# A helical minibinder against a tail assembly chaperone

The binder covered a mostly helical surface of a tail assembly chaperone, where leucines, a methionine and aromatic side chains lay among charged and polar groups, with loops at the edges. The 67-residue minibinder laid its first helix along this surface and made further contacts from its second. All structures and binding effects described here came from prediction, and none was measured.

Target sequence: MASFSLDNIRTAAEAKYGSTDIELGDDTIRLLNPLRLPKAKRTALSQLQDRMGGEDADQEELLSEAIRLVAEHPKAADKLLKEVGGDLAVLAEIFDRYGKGAQVGEASASAT

Starting binder: DEKEELIAILRVIFNIQTRALRLMLRRVRRQGGSSAEARRAIRFLHRRLRRVSERHERQIREIEASD

Modelled complex:
């Protein structure tokens, strides 16, 4: 069963508030635009940011946890995180791409 | 109120993003010493931090301007 009008509405919303998609083999790991995150996930991210301010915090682990929180499917994101292995340069690049995609506007889908 | 919630989550993402870049800066400074490669990497990371901040400020202004 297909609903083209609902799918068109979803497509337009995704164009405006697009996800960040990361290819991992045959899998695509979707990181949801911050403006589309449920309130519980937004709250968890804020608490995680507070934990990052602590001097005892494992920064690479917390950055990895942030990816899990914004992922559409957190368990699928675990495969990505295993491949990243805590590599800070890769984590920073993921967040750079994610931050660019968090910009409001249709241009984020066409940006290079 | 809804604007405030959106600005809050965007600020959290911004802080996490800049945190990752600042950790990379710290690593380059500790491992690279004063080499030319280290200085180039530091300039690159500072430039990226600046661009991220400018993008964030622009995004906040756009949200605050929207009615």

In the starting model, binder I9, V12, I13 and I16 rested on a stretch of the target that included P34, L45, Q49, M52, F95 and Y98. Binder E5, R27 and R48 formed salt bridges with target R42, E60 and E93, respectively. Each step applied one or more replacements to the best design so far.

## Step 1: L23A

As for L23A, the binder was predicted to end up binding better, and the replacement was carried forward. On the first helix, leucine had touched target Q59 and L88, whereas alanine reached only Q59. Binder A20 and R48 also lost some packing, but I13 gained target F95, I16 gained target Q49, and N15 formed a hydrogen bond to Q49. The smaller side chain may have let the helix settle more favorably.

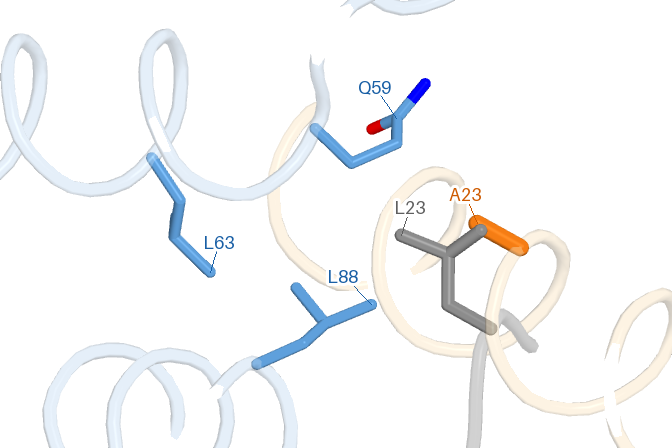
L23A beside target Q59, L63 and L88, with the old side chain gray, the new one orange and target residues blue. Dashes in these pictures mark polar contacts in a single prediction; some don't hold up in repeat predictions, and the text doesn't count them.

## Step 2: Q17W/V52H/Q59E

The Q17W/V52H/Q59E variant, set against the best design so far, was a weaker binder in the prediction and was dropped. Tryptophan on the first helix packed against target F95 and D96 but lacked glutamine's hydrogen bond to D96. The second-helix replacements changed little locally, although binder R55 lost contact with target K100. No single replacement could be blamed.

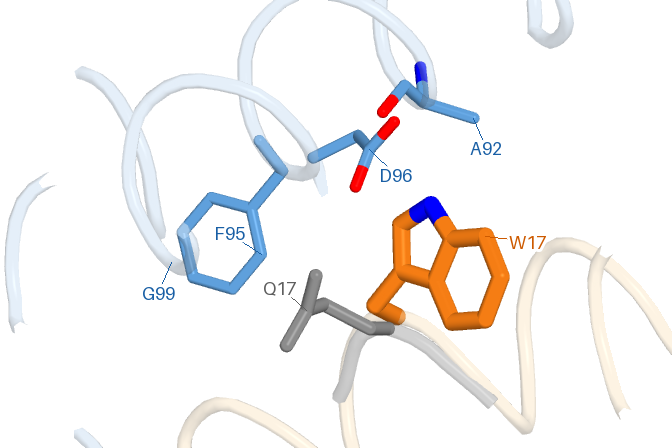
Q17W with target A92, F95, D96 and G99.

## Step 3: V12G

Against the target, the V12G form was predicted to perform worse than the best design so far, and it was set aside. Valine had covered target L45, S46 and Q49, while glycine only grazed Q49. Lost packing was the likely cost, perhaps compounded by glycine's tendency to loosen a helix.

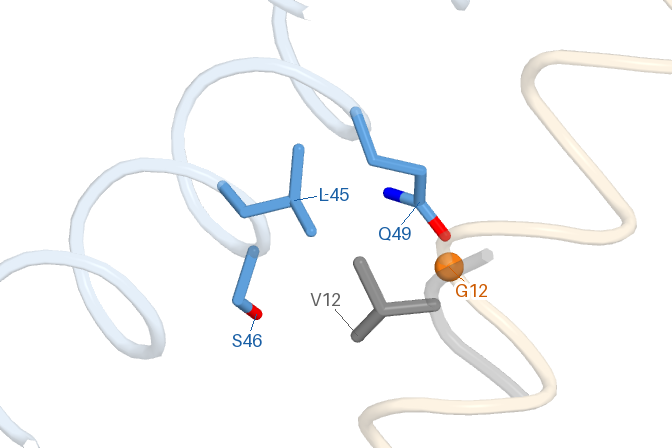
V12G with target L45, S46 and Q49.

## Step 4: A20I

With A20I, affinity was expected to fall sharply, so alanine stayed. It had made only glancing contacts, whereas isoleucine pressed on target L63, L88, L91, A92 and F95. Further along the same helix, however, binder V12 lost target S46, I13 lost target F95, and N15 lost its hydrogen bond to target Q49. The added bulk probably propped the helix out of its preferred position.

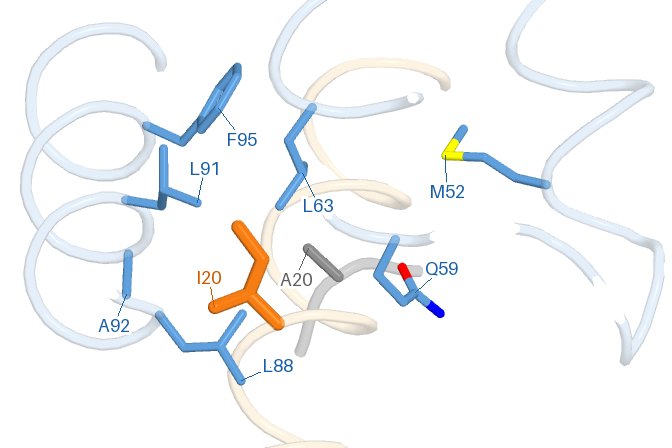
A20I with target M52, Q59, L63, L88, L91, A92 and F95.

## Step 5: I13Y

I13Y left the binder with far worse predicted binding and was rejected. Isoleucine had nestled against target P34, F95 and Y98, but the tyrosine variant could not be placed reliably on the target. A larger ring with a polar tip may not have fitted this hydrophobic site.

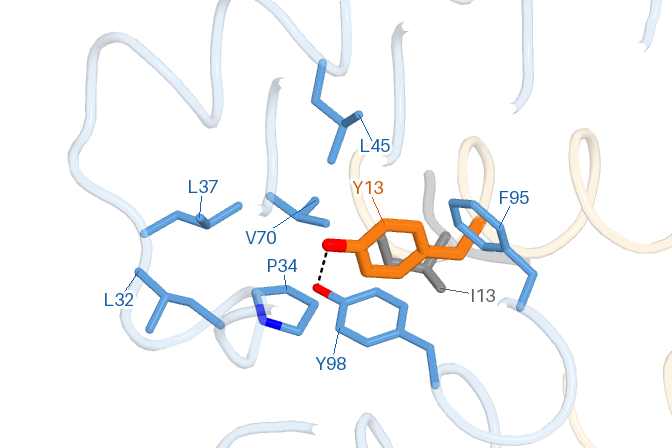
I13Y with target L32, P34, L37, L45, V70, F95 and Y98.

## Step 6: R48P

Compared with the best design so far, R48P was modelled as a weaker binder and was not kept. Proline gave up the second helix's salt bridge to target E93 and made no lasting contact. Binder V12 and I16 also lost packing, despite a new bridge from binder R30 to target D56. Both the missing charge and a proline-distorted helix could have contributed.

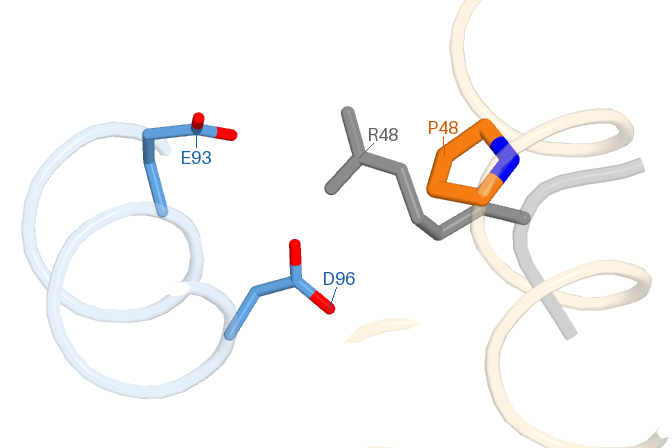
R48P with target E93 and D96.

## Step 7: L6H/V12I/R19H

The L6H/V12I/R19H form outperformed the best design so far in the prediction, and all three first-helix replacements were adopted. Binder H6 still touched target L35, and I12 still covered target L45, S46 and Q49. Like the arginine before it, H19 lay on target M52 and G53 and hydrogen-bonded to the backbone of Q49. The unchanged partners left the gain unexplained, and no replacement was tested alone.

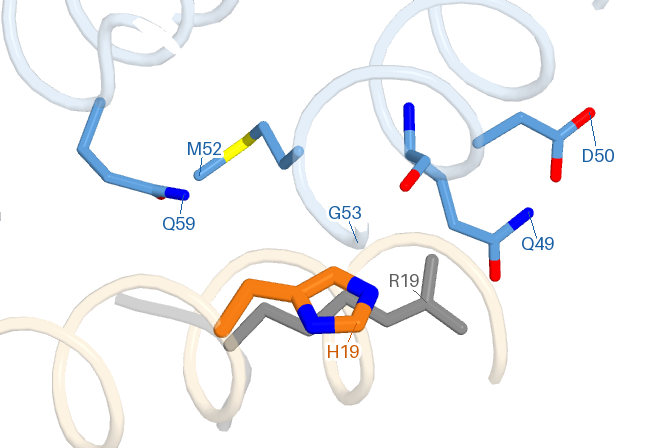
R19H with target Q49, D50, M52, G53 and Q59.

## Step 8: N15Y/R48W/E62R

With N15Y/R48W/E62R, affinity was expected to decrease, and the set was discarded. Tyrosine still packed on target Q49 but lost asparagine's hydrogen bond. Tryptophan traded the salt bridge to target E93 for packing on A92, E93 and D96 and a hydrogen bond to D96. E62R removed a likely repulsion from target E106, and binder I16 and H19 shifted partners. The lost polar pairings may have outweighed the gains, though the effects could not be separated.

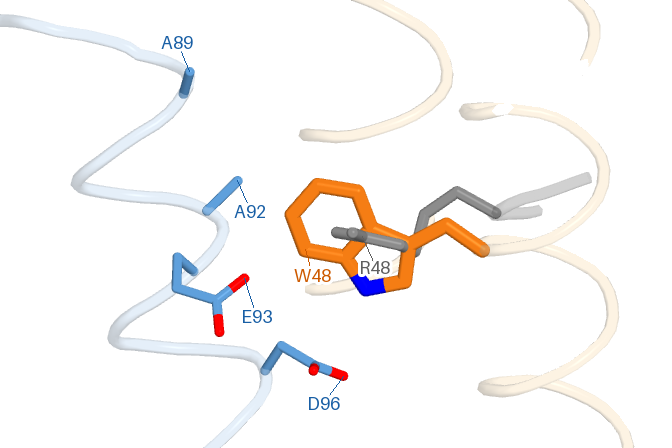
R48W with target A89, A92, E93 and D96.

## Step 9: R58F

As for R58F, the binder was predicted to bind about as well as before, and arginine was retained. Neither side chain held a persistent contact with the target, so this second-helix position appeared to contribute little.

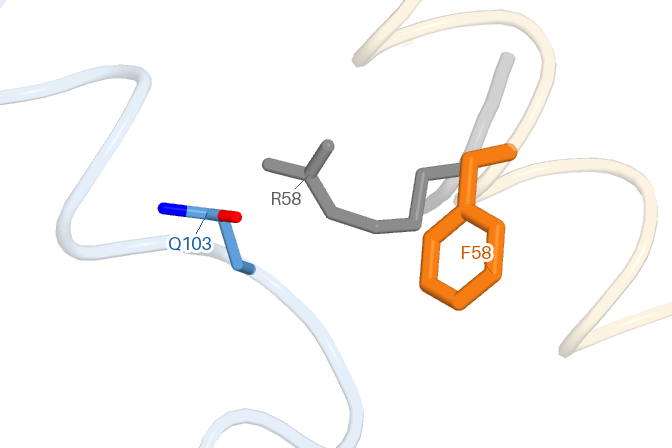
R58F with target Q103.

## Step 10: E62H

The E62H variant was computed to be roughly equivalent to the best design so far and was not taken up. Near the end of the second helix, histidine replaced a negative charge close to target E106 and packed on target V104. Both changes looked helpful chemically, but this edge of the interface may have been too loosely held for them to matter.

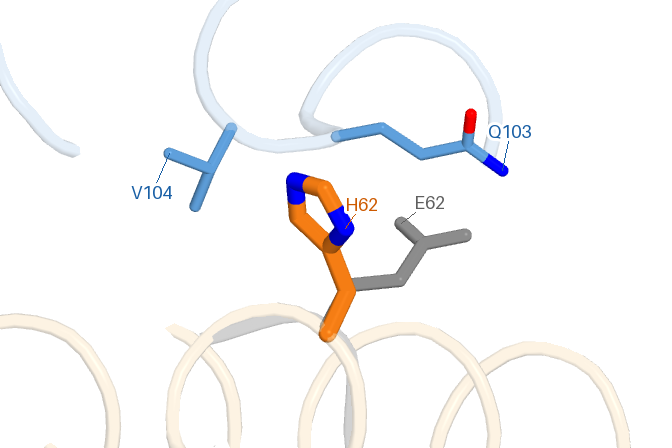
E62H with target Q103 and V104.

## Step 11: E5I/I13S/R55L

Against the target, E5I/I13S/R55L was predicted to perform far worse than the best design so far, and it was abandoned. No dependable bound arrangement emerged. The replacements removed the charges that had paired binder E5 with target R42 and binder R55 with target D96. They also put a small polar serine where isoleucine had met target P34, F95 and Y98. Any of these could have mattered.

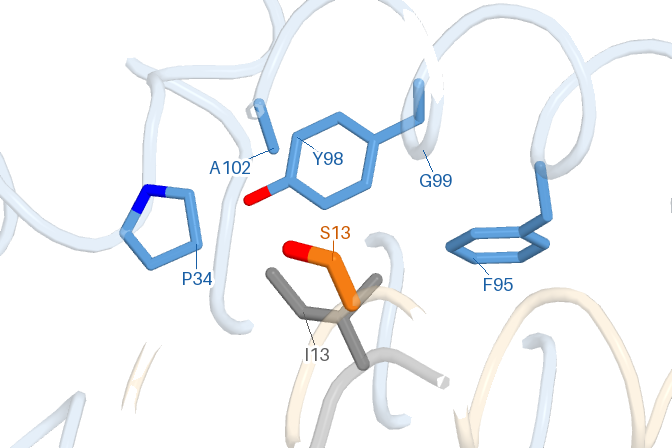
I13S with target P34, F95, Y98, G99 and A102.

## Step 12: Q17L

With Q17L, predicted affinity increased, and the replacement was carried forward. Glutamine had been resting on target F95, while leucine packed on target A92 and D96. Binder L10 picked up target L35, although binder R55 came near the like charge of target K100. A medium-sized, helix-friendly hydrophobic side chain plausibly suited A92 and the carbon portion of D96.

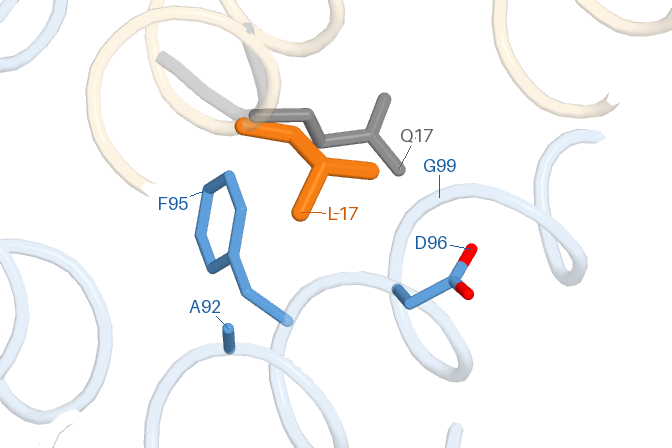
Q17L with target A92, F95, D96 and G99.

## Step 13: I12S/N15F/R27Y

After I12S/N15F/R27Y, the binder was predicted to bind far worse, and the set was rejected. Its placement was too uncertain to read new contacts. Serine offered less to pack on target L45, S46 and Q49, phenylalanine could not hydrogen-bond to Q49, and tyrosine lacked the charge that had paired with target E60. The first helix probably lost several supports at once.

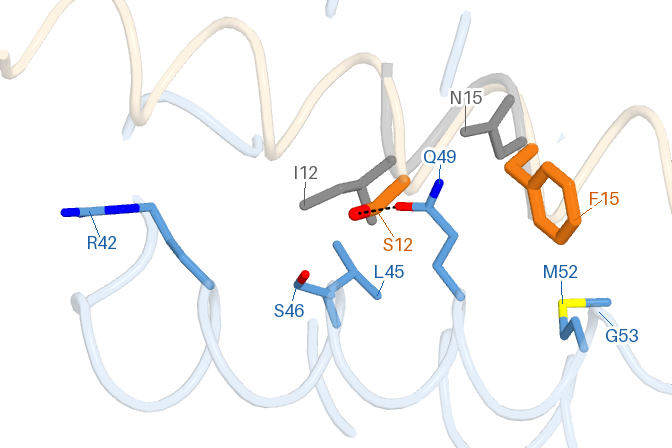
I12S and N15F with target R42, L45, S46, Q49, M52 and G53.

## Step 14: H19F

Set against the best design so far, H19F was a far weaker binder in the model, so histidine remained. It had lain on target M52 and G53, whereas phenylalanine kept M52 and reached toward A57, Q59, L62 and L63. Binder I16, L17 and A20 gained contacts, but L10, I13 and I16 lost target L35, F95 and Q49, respectively. As with A20I, new hydrophobic packing here seemed to unseat the earlier turns of the helix.

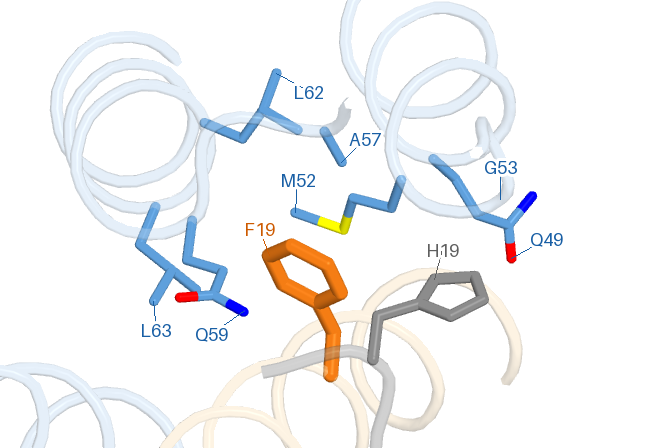
H19F with target Q49, M52, G53, A57, Q59, L62 and L63.

## Step 15: E5S/A20L/Q59H

The E5S/A20L/Q59H form fell far below the best design so far in the prediction and was dropped. The model settled on no trustworthy complex. Binder E5 had bridged to target R42, and binder Q59 had hydrogen-bonded to the backbone of target G99. Crowding by leucine at binder position 20 would have echoed A20I, but this step did not isolate it.

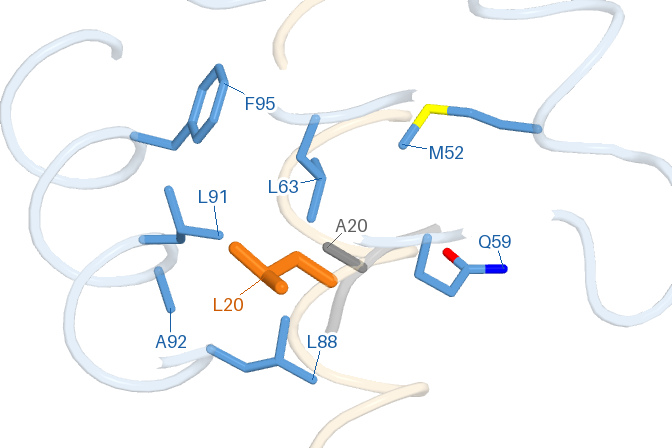
A20L with target M52, Q59, L63, L88, L91, A92 and F95.

## Step 16: I12Y/N15H/L17A

With I12Y/N15H/L17A, affinity was expected to drop steeply, and the replacements were not kept. The binder's position was again uncertain. Tyrosine may have crowded target L45, S46 and Q49, histidine may have missed asparagine's hydrogen bond to Q49, and alanine offered less to cover target A92 and D96. Their separate shares were unknown.

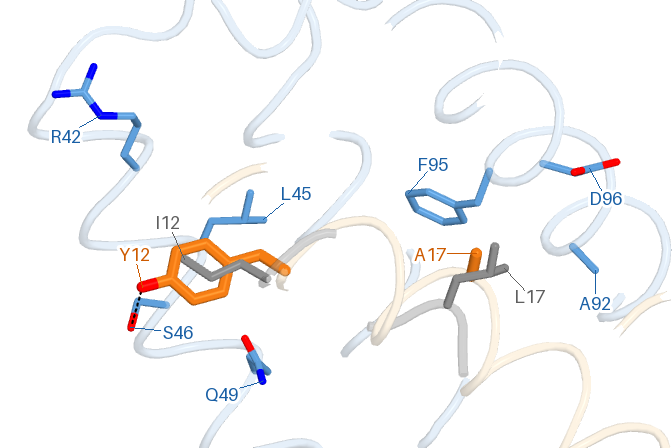
I12Y and L17A with target R42, L45, S46, Q49, A92, F95 and D96.

## What the target favored

The best design overall came from step 12 and carried L6H/V12I/Q17L/R19H/L23A. It was predicted to bind far better than the starting design, with a confidently modelled interface.

Final binder: DEKEEHIAILRIIFNILTHALRAMLRRVRRQGGSSAEARRAIRFLHRRLRRVSERHERQIREIEASD

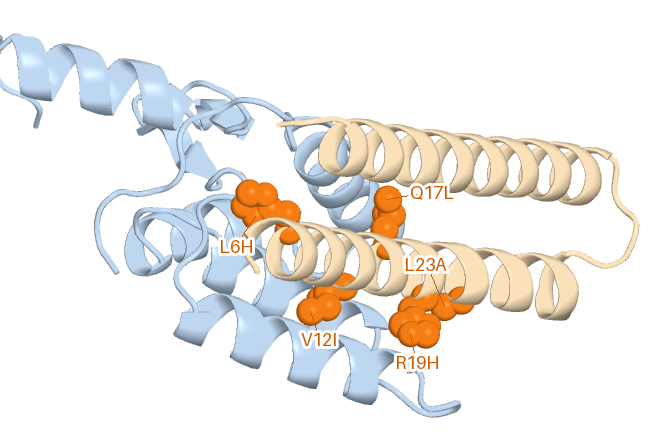
The final complex, with the target pale blue, the binder pale orange and side chains that differ from the start as orange spheres.

The predictions favored a first helix lined with medium-sized aliphatic side chains. Binder I9 met target P34, L37 and R42, valine or isoleucine at 12 covered target L45, S46 and Q49, and I13 fitted target P34, F95 and Y98. Binder I16 lay on target Q49, M52 and F95, L17 on target A92 and D96, and M24 on target L88 and A89. Positions 9, 16 and 24 were never varied, so only their contacts supported them.

The models also preferred alanine at binder positions 20 and 23, and accepted histidine or arginine at 19. Around this core, the favored design kept binder N15 hydrogen-bonded to target Q49, along with salt bridges from binder E5 to target R42, R27 to target E60, R48 to target E93 and D96, and R55 to target D96. Of these, only R48 was replaced alone. Binder positions 58 and 62 appeared tolerant.

The predictions argued against glycine at binder position 12, tyrosine at 13, phenylalanine at 19, added bulk at 20 and proline at 48. They favored keeping the whole first helix seated over adding contacts at any one spot.